# A minibinder on the helix and loops of a Luteibacter response regulator

The surface covered by this binder is a helix with exposed methionines and leucines, edged by charged residues and flanked by loops. It belongs to a Luteibacter DNA-binding response regulator of the OmpR family, and the sequence used may be just one domain. All structures and binding effects here are model predictions, not experimental findings.

Target: MSVSERILEGRSVLLLEDEEMLAMLLEDRLVDAGATVVHVFGKVRDALSFLGSNGVDLAIVDVNVAGEAGELVGEVLADKGIPFVFSSGYDESGMDERWRNWPALRKPYGSSELTVALRQLVEGRPPAPLT

Starting binder, 71 residues: SSRRRRRLRAEALAFIRRALRLAAEARAGRRDGDDDREIMELFKKAFKLVKESGDPELKREFKRALNEAFQ

Structure prediction before any mutation:
């Protein structure tokens, strides 16, 4: 007997994460959830370049990516109306006030926490950015 | 080759088991809440050895353990 939770079936995902081990774990979880494509970036500029020519259905955005502010990618995603959540580490707090009510996951988050966040992105409308 | 592969596997599994033990203790309330950082460092050490080994079965074992620790 198998239980399939393919909440991302048919969807493309952008994953901004510079830690290789975590990127591997998260990519596997996203694929297990049904994602058709996972675009993994370890640098803000690569994610921005990709978004300049491409779209995705949703994203997970690390707030600190190799010392760069992941919020820059969040700004572009919000401008495009792409739902996403932030991911933050132990020491990473104090995001810009504009993101105070934006969905976020604190690392390390479990698969249950991730599944809840993904379901909300797929089924609900993300909070409007504060511009 | 097989001797080196067995050594890498044994070392990686030692870090994994230690990380899983700490994760279980944290869930049971027997350790401080800062255990997550230590657990992550142990998994990072194991990950380096897993990559060096090139052993796909060890990689699967590693992924399962990592998922279990942060479920």
């Amino acid at each position: 007997m198998s239980v399939s939770e393919r909440i991302l079936e048919g969807r493309s995902v952008l994953l901004l994460e510079d830690e290789e081990m975590l990127a591997m774990l998260l990519e596997d979880r996203l694929v297990d959830a049904g994602a058709t494509v996972v675009h993994v970036f370890g640098k803000v500029r690569d994610a921005l370049s990709f978004l300049g020519s491409n779209g995705v259905d949703l994203a997970i955005v690390d707030v600190n990516v190799a010392g760069e502010a992941g919020e820059l990618v969040g700004e572009v995603l919000a401008d495009k109306g792409i739902p996403f959540v932030f991911s933050s580490g132990y020491d990473e707090s104090g995001m810009d006030e504009r993101w105070r009510n934006w969905p976020a996951l604190r690392k390390p988050y479990g698969s249950s926490e991730l599944t809840v966040a993904l379901r909300q992105l797929v089924e609900g409308r993300p909070p409007a950015p504060l511009t | 080759s097989s001797r080196r592969r067995r050594r890498l596997r044994a070392e990686a599994l030692a870090f994994i088991r230690r990380a899983l033990r700490l994760a279980a203790e944290a869930r049971a309330g027997r350790r401080d809440g800062d255990d997550d950082r230590e657990i992550m460092e142990l998994f990072k050490k194991a990950f380096k050895l897993v990559k060096e080994s090139g052993d796909p079965e060890l990689k699967r074992e590693f992924k399962r353990a990592l998922n279990e620790a942060f479920q």

The binder laid its second and third helices across the target's M21, M24 and L25, with salt bridges to E19, E20 and D28 around them. Its outer contacts reached the target's Y90 and P108. Each mutant was compared with the baseline, the best design up to that point, and edited positions always belong to the binder.

## The methionine patch and its rim

The predicted effect of F47G with N67L was much weaker binding. F47, on helix 2, had rested against the target's E20, M21 and M24, while N67, on helix 3, hydrogen-bonded to the target's R29. Glycine removes the ring and destabilizes helices, and leucine's side chain cannot hydrogen-bond. The mutant had no reliable placement, so these explanations remain inferences.

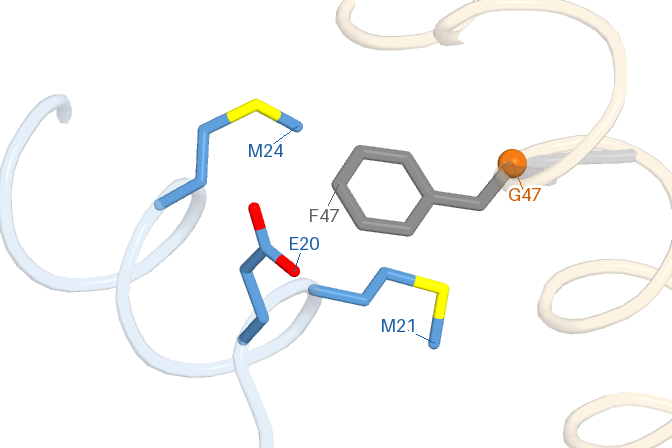
F47G laid onto the earlier pose near the target's E20, M21 and M24, with the old side chain gray, the new one orange and target residues blue. In every panel, a dashed line is a polar contact in that particular model; a bond that most other predictions lack is treated as absent in the text.

After F62Y and K63R on helix 3, the binder was predicted to hold on far more loosely than the baseline. Tyrosine still touched the target's M21 and M24, and arginine kept the salt bridge to D28 but lost the packing against it. The binder's N67 rearranged its hydrogen bonds, F70 gained contact with the target's L25, and K44 lost its bridge to the target's E19. These shifts do not clearly explain so large a drop.

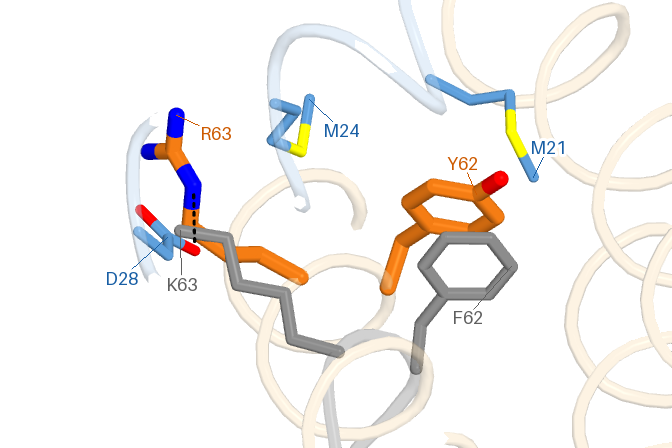
K63R and F62Y beside the target's M21, M24 and D28.

D36E with L66V rendered the modelled binder much less sticky. On helix 2, D36 had leaned on the target's P108, whereas glutamate only grazed Y90. On helix 3, L66 had spanned the target's M21 and L25, but the shorter valine reached only L25. New contacts from the binder's K51 and K59 evidently did not compensate.

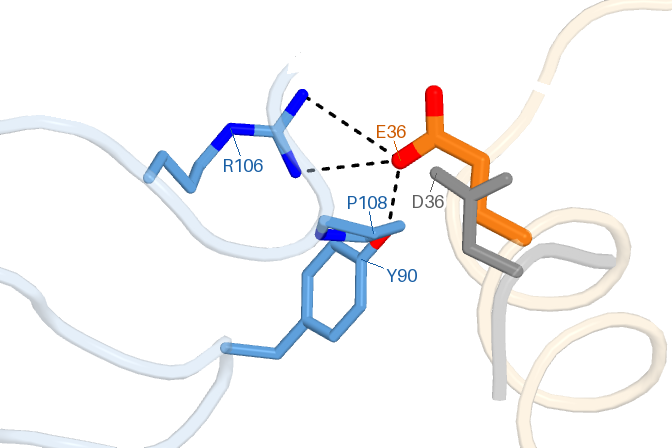
D36E near the target's Y90, R106 and P108.

With R37S and F47Y, predicted affinity fell steeply. R37, on helix 2, had lain against the target's Y90 and formed a salt bridge with D91, and serine kept neither contact. Tyrosine retained the neighbours of F47, although its hydroxyl may be costly to bury beside methionines. Either edit could have been responsible.

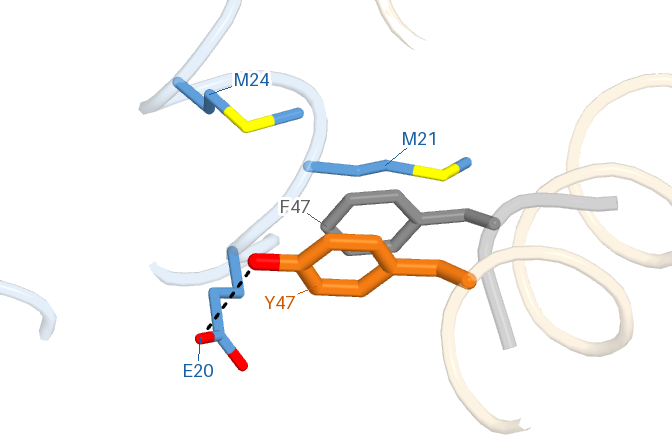
F47Y against the target's E20, M21 and M24.

The predicted interaction suffered with D36L and K59R. Leucine met the target's P108 just as aspartate had, and arginine at 59, on helix 3, only brushed the target's M24, like the lysine before it. The contacts do not account for the loss.

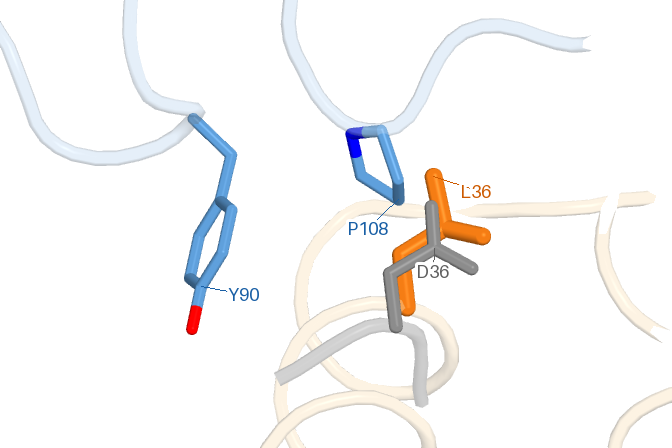
D36L near the target's Y90 and P108.

Carrying F47A and F62L, the binder was expected to attach far less firmly. Both phenylalanines had covered the target's M21 and M24, and with both shrunk, no dependable pose emerged. Flexible methionine side chains mould well to aromatic faces, so this pair probably removed much of the interface's hydrophobic core.

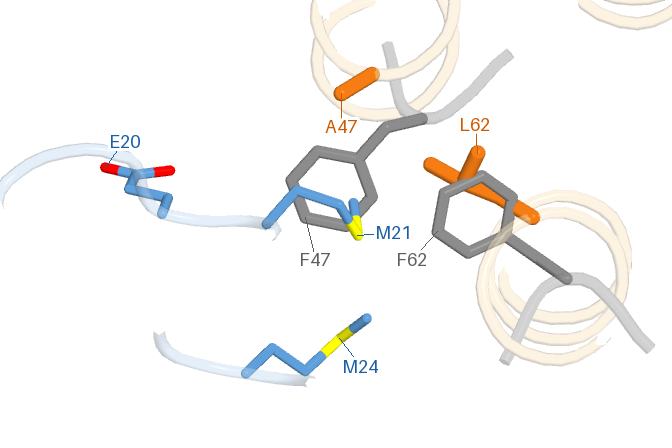
F47A and F62L with the target's E20, M21 and M24.

The computed effect of F43V with N67H was a large loss of binding. F43, on helix 2, had been another ring against the target's M21, and valine is both shorter and less comfortable in a helix. Histidine may not have reproduced the hydrogen bond from N67 to the target's R29. The pose was too uncertain to tell, and none of the mutants so far had displaced the starting design.

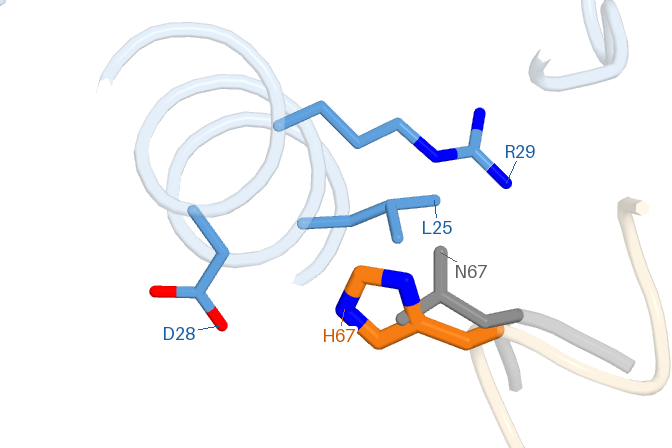
N67H near the target's L25, D28 and R29.

## The flanks of the methionine patch

After M40L and K59L, the binder was predicted to hold the target more tightly. On helix 2, M40 had contacted the target's M21 and L22, while leucine settled against P108 instead. At 59, leucine made real contact with the target's M24, which lysine had only skimmed. Both put a compact, helix-friendly side chain on a nonpolar surface, though their contributions cannot be separated. This mutant became the baseline.

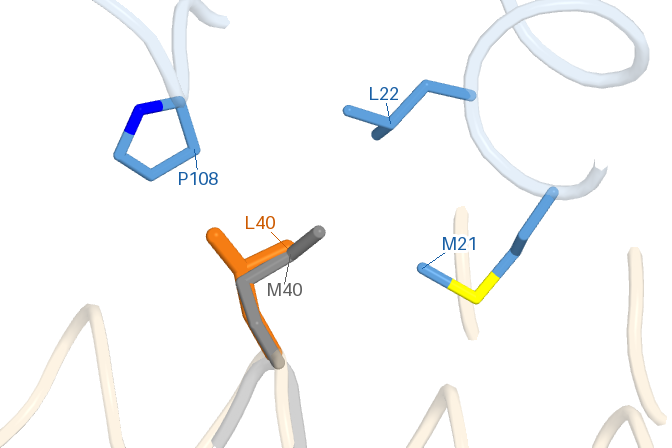
M40L among the target's M21, L22 and P108.

K44I with F47W made the binder far less sticky in the prediction, and its placement became unreliable. K44, on helix 2, had lain along the target's E19 and M21 and paired with the charge of E19, which isoleucine cannot do. Tryptophan may also have been too bulky for the space F47 occupied.

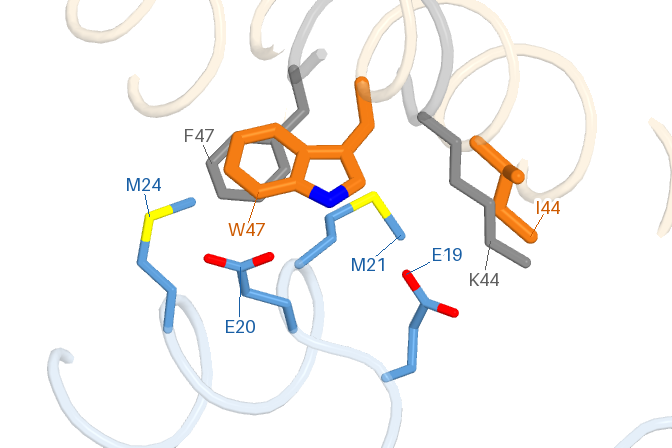
F47W and K44I beside the target's E19, E20, M21 and M24.

Given K63E and L66I, affinity was expected to drop sharply. K63 had touched the target's M24 and bridged to D28, so glutamate would replace attraction with repulsion. Isoleucine branches nearer the backbone and may fit the target's M21 and L25 less well than leucine. No trustworthy pose was available to check either idea.

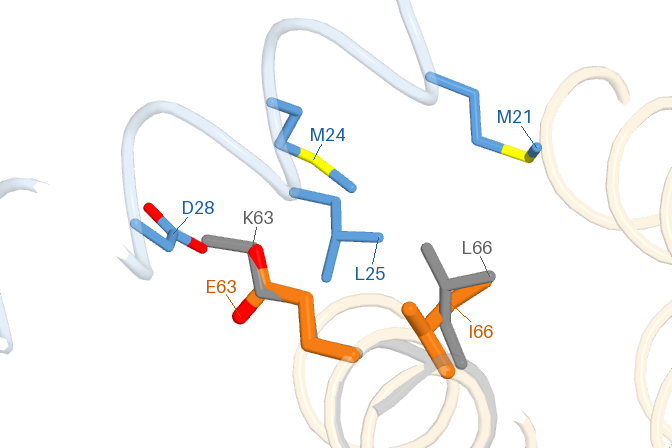
K63E and L66I laid onto the earlier pose near the target's M21, M24, L25 and D28.

## The acidic edge and the loop around the target's P108

The modelled interaction suffered badly with K44Y and Q71H. Tyrosine still lay against the target's E19 and M21, but a hydrogen bond replaced the salt bridge. The binder's terminal residue stayed only lightly engaged as histidine, while neighbouring F70 lost its backbone hydrogen bond to the target's S111. The missing charge and the loosened tail could both have mattered.

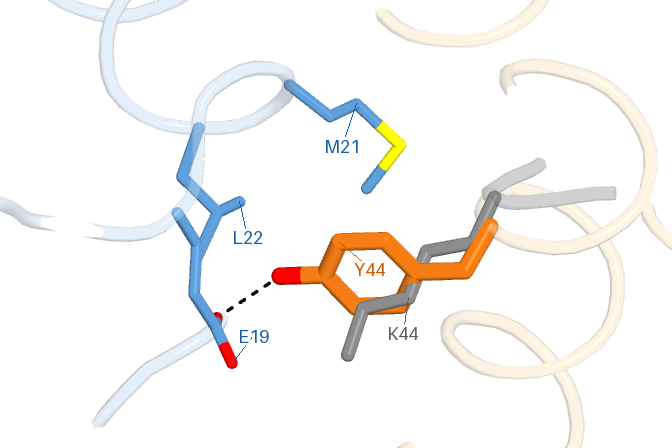
K44Y beside the target's E19, M21 and L22.

Carrying L40W and F70M, the binder was expected to attach less firmly. Tryptophan gave up the target's P108 to lie against E19, M21 and L22, adding a hydrogen bond to E19. In the binder's tail, methionine kept the contact F70 had made with the target's P108 but lost the backbone hydrogen bonds to R29 and S111. The ring may help hold the tail in position for those bonds.

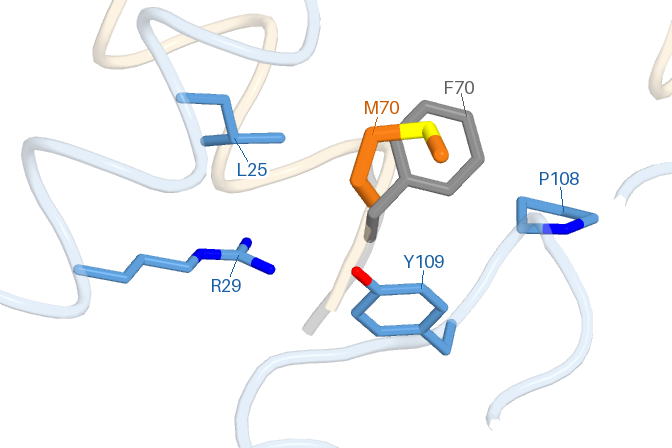
F70M near the target's L25, R29, P108 and Y109.

The predicted effect of L40E with F70L was much weaker binding. Glutamate replaced a nonpolar contact on the target's P108 with a negative charge close to E19, presumably a repulsive one. Leucine at 70 only glanced off the target's L25, R29, P108 and G110, and the tail's hydrogen bonds were again absent.

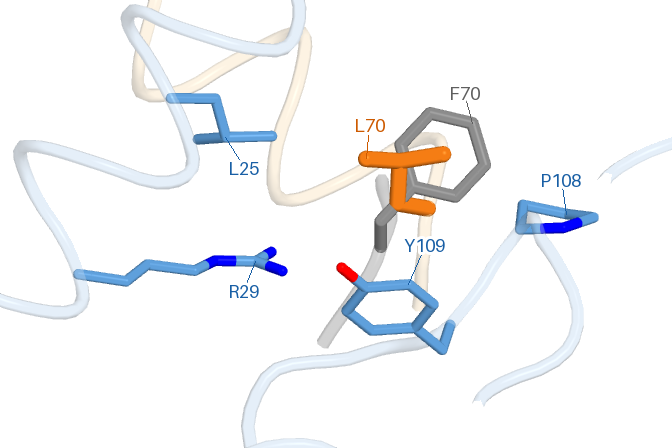
F70L near the target's L25, R29, P108 and Y109.

After E38K and K44R on helix 2, the binder was predicted to grip more tightly. Arginine preserved the packing on the target's E19 and M21 and the bridge to E19, while the binder's G33 gained a backbone hydrogen bond to the target's Y90. Residue 38 had no lasting contact in either form. Its charge reversal may suit this acidic surface from a distance, as may arginine's broader charged group, but neither was tested alone. Both edits joined the baseline.

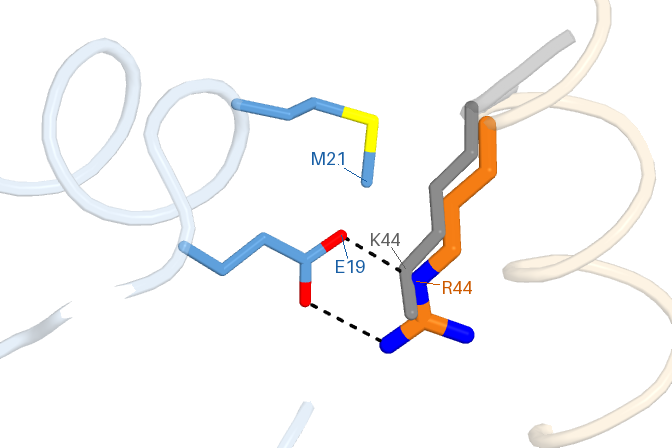
K44R against the target's E19 and M21.

## From the target's Y90 across to R29

G33E with K45Q, both on helix 2, left the modelled binder no more or less sticky. Glutamate traded the glycine's backbone hydrogen bond for packing on the target's Y90 and a salt bridge to R106, and the binder's K63 regained contact with the target's D28 beyond its salt bridge. Residue 45 stayed clear of the interface. An exposed bridge may barely repay the water it displaces, and the baseline stood.

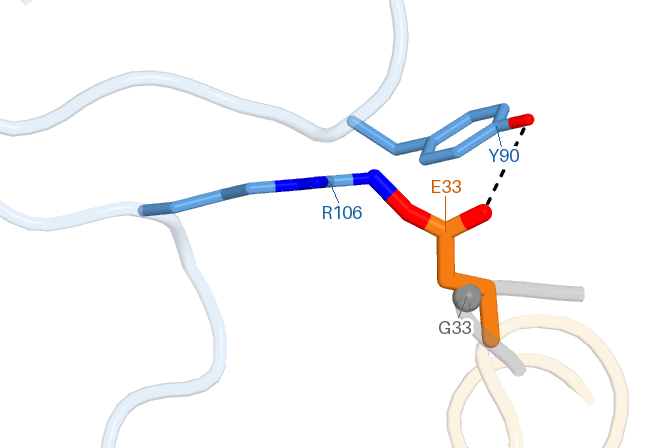
G33E beside the target's Y90 and R106.

With R37L and N67Q, predicted affinity stayed about the same. Leucine lay on the target's Y90 as arginine had, suggesting that the nonpolar part of the side chain suffices there. Glutamine kept the baseline's contact with the target's L25 but dropped the hydrogen bonds to R29, and the binder's G33 lost its bond to Y90. Those bonds appeared dispensable, but the edits were not kept.

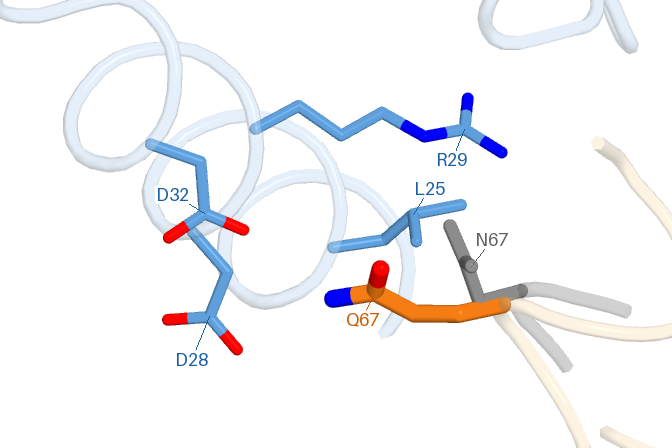
N67Q near the target's L25, D28, R29 and D32.

The predicted interaction suffered greatly with F47L and L59F. Leucine at 47 scarcely reached the target's E20, M21 and M24, while phenylalanine at 59 simply maintained the contact with M24. The binder's L40 shifted from the target's P108 to M21 and L22, R44 lost its packing on E19, and G33 lost its hydrogen bond. A ring at 59 apparently could not replace the one at 47.

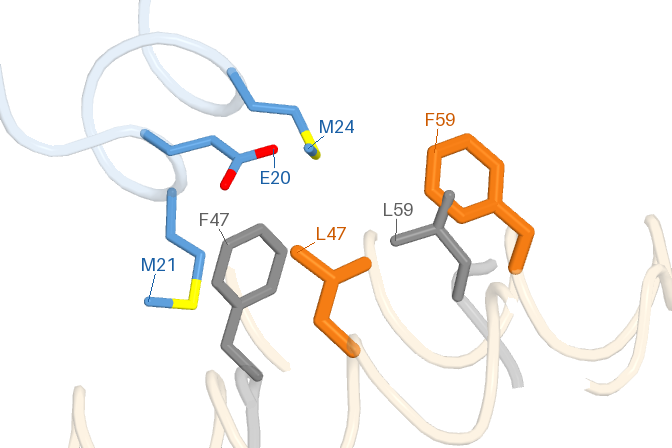
F47L and L59F against the target's E20, M21 and M24.

Carrying G33E and N67Q, the binder was expected to attach about as firmly as the baseline, which was retained. Glutamate again exchanged a backbone hydrogen bond for packing on the target's Y90 and a bridge to R106. Glutamine again kept the target's L25 and released R29. These polar contacts at the rim seemed negotiable.

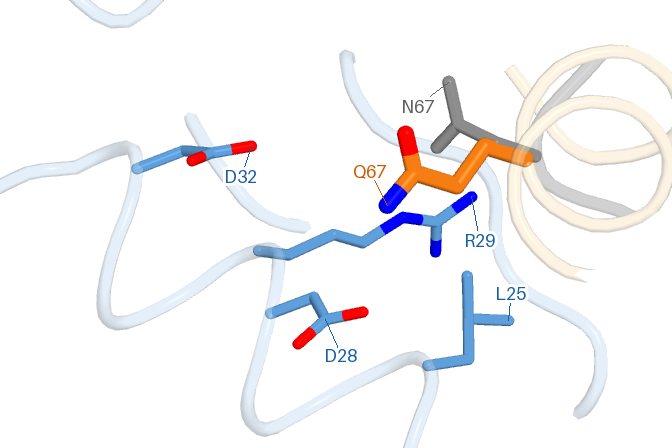
N67Q with the target's L25, D28, R29 and D32.

## What this surface asks of a binder

The best design carried E38K, M40L, K44R and K59L. It was predicted to bind better than the starting design, with a confidently modelled interface.

Final binder: SSRRRRRLRAEALAFIRRALRLAAEARAGRRDGDDDRKILELFRKAFKLVKESGDPELLREFKRALNEAFQ

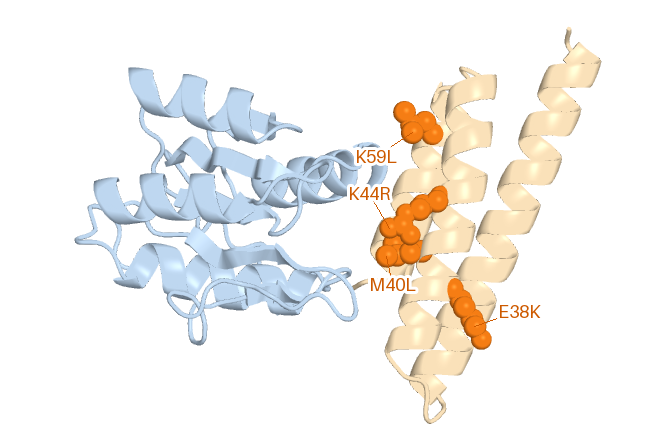
The final complex, with the target pale blue, the binder pale orange and side chains that differ from the start as orange spheres.

The predictions favor a hydrophobic centre over the target's M21, M24 and L25, supplied by the binder's F43, F47, F62 and L66 and extended by L59. Every mutant that changed F47 fared much worse, although always with a second edit present. The binder's L40 and F70 cover the target's P108, with the backbone of F70 also bonding to R29 and S111.

Around that centre, the models favor positive side chains facing the target's acids: the binder's R44 at E19, K51 at E20 and K63 at D28. The rim looks more forgiving, accepting glutamate at binder position 33, leucine at 37 and glutamine at 67. The changes to avoid, judging from paired edits, are resizing the central phenylalanines or adding hydroxyls to them, putting valine or isoleucine at 66, replacing F70, removing the charge at 44, and placing an acid at 40 or 63.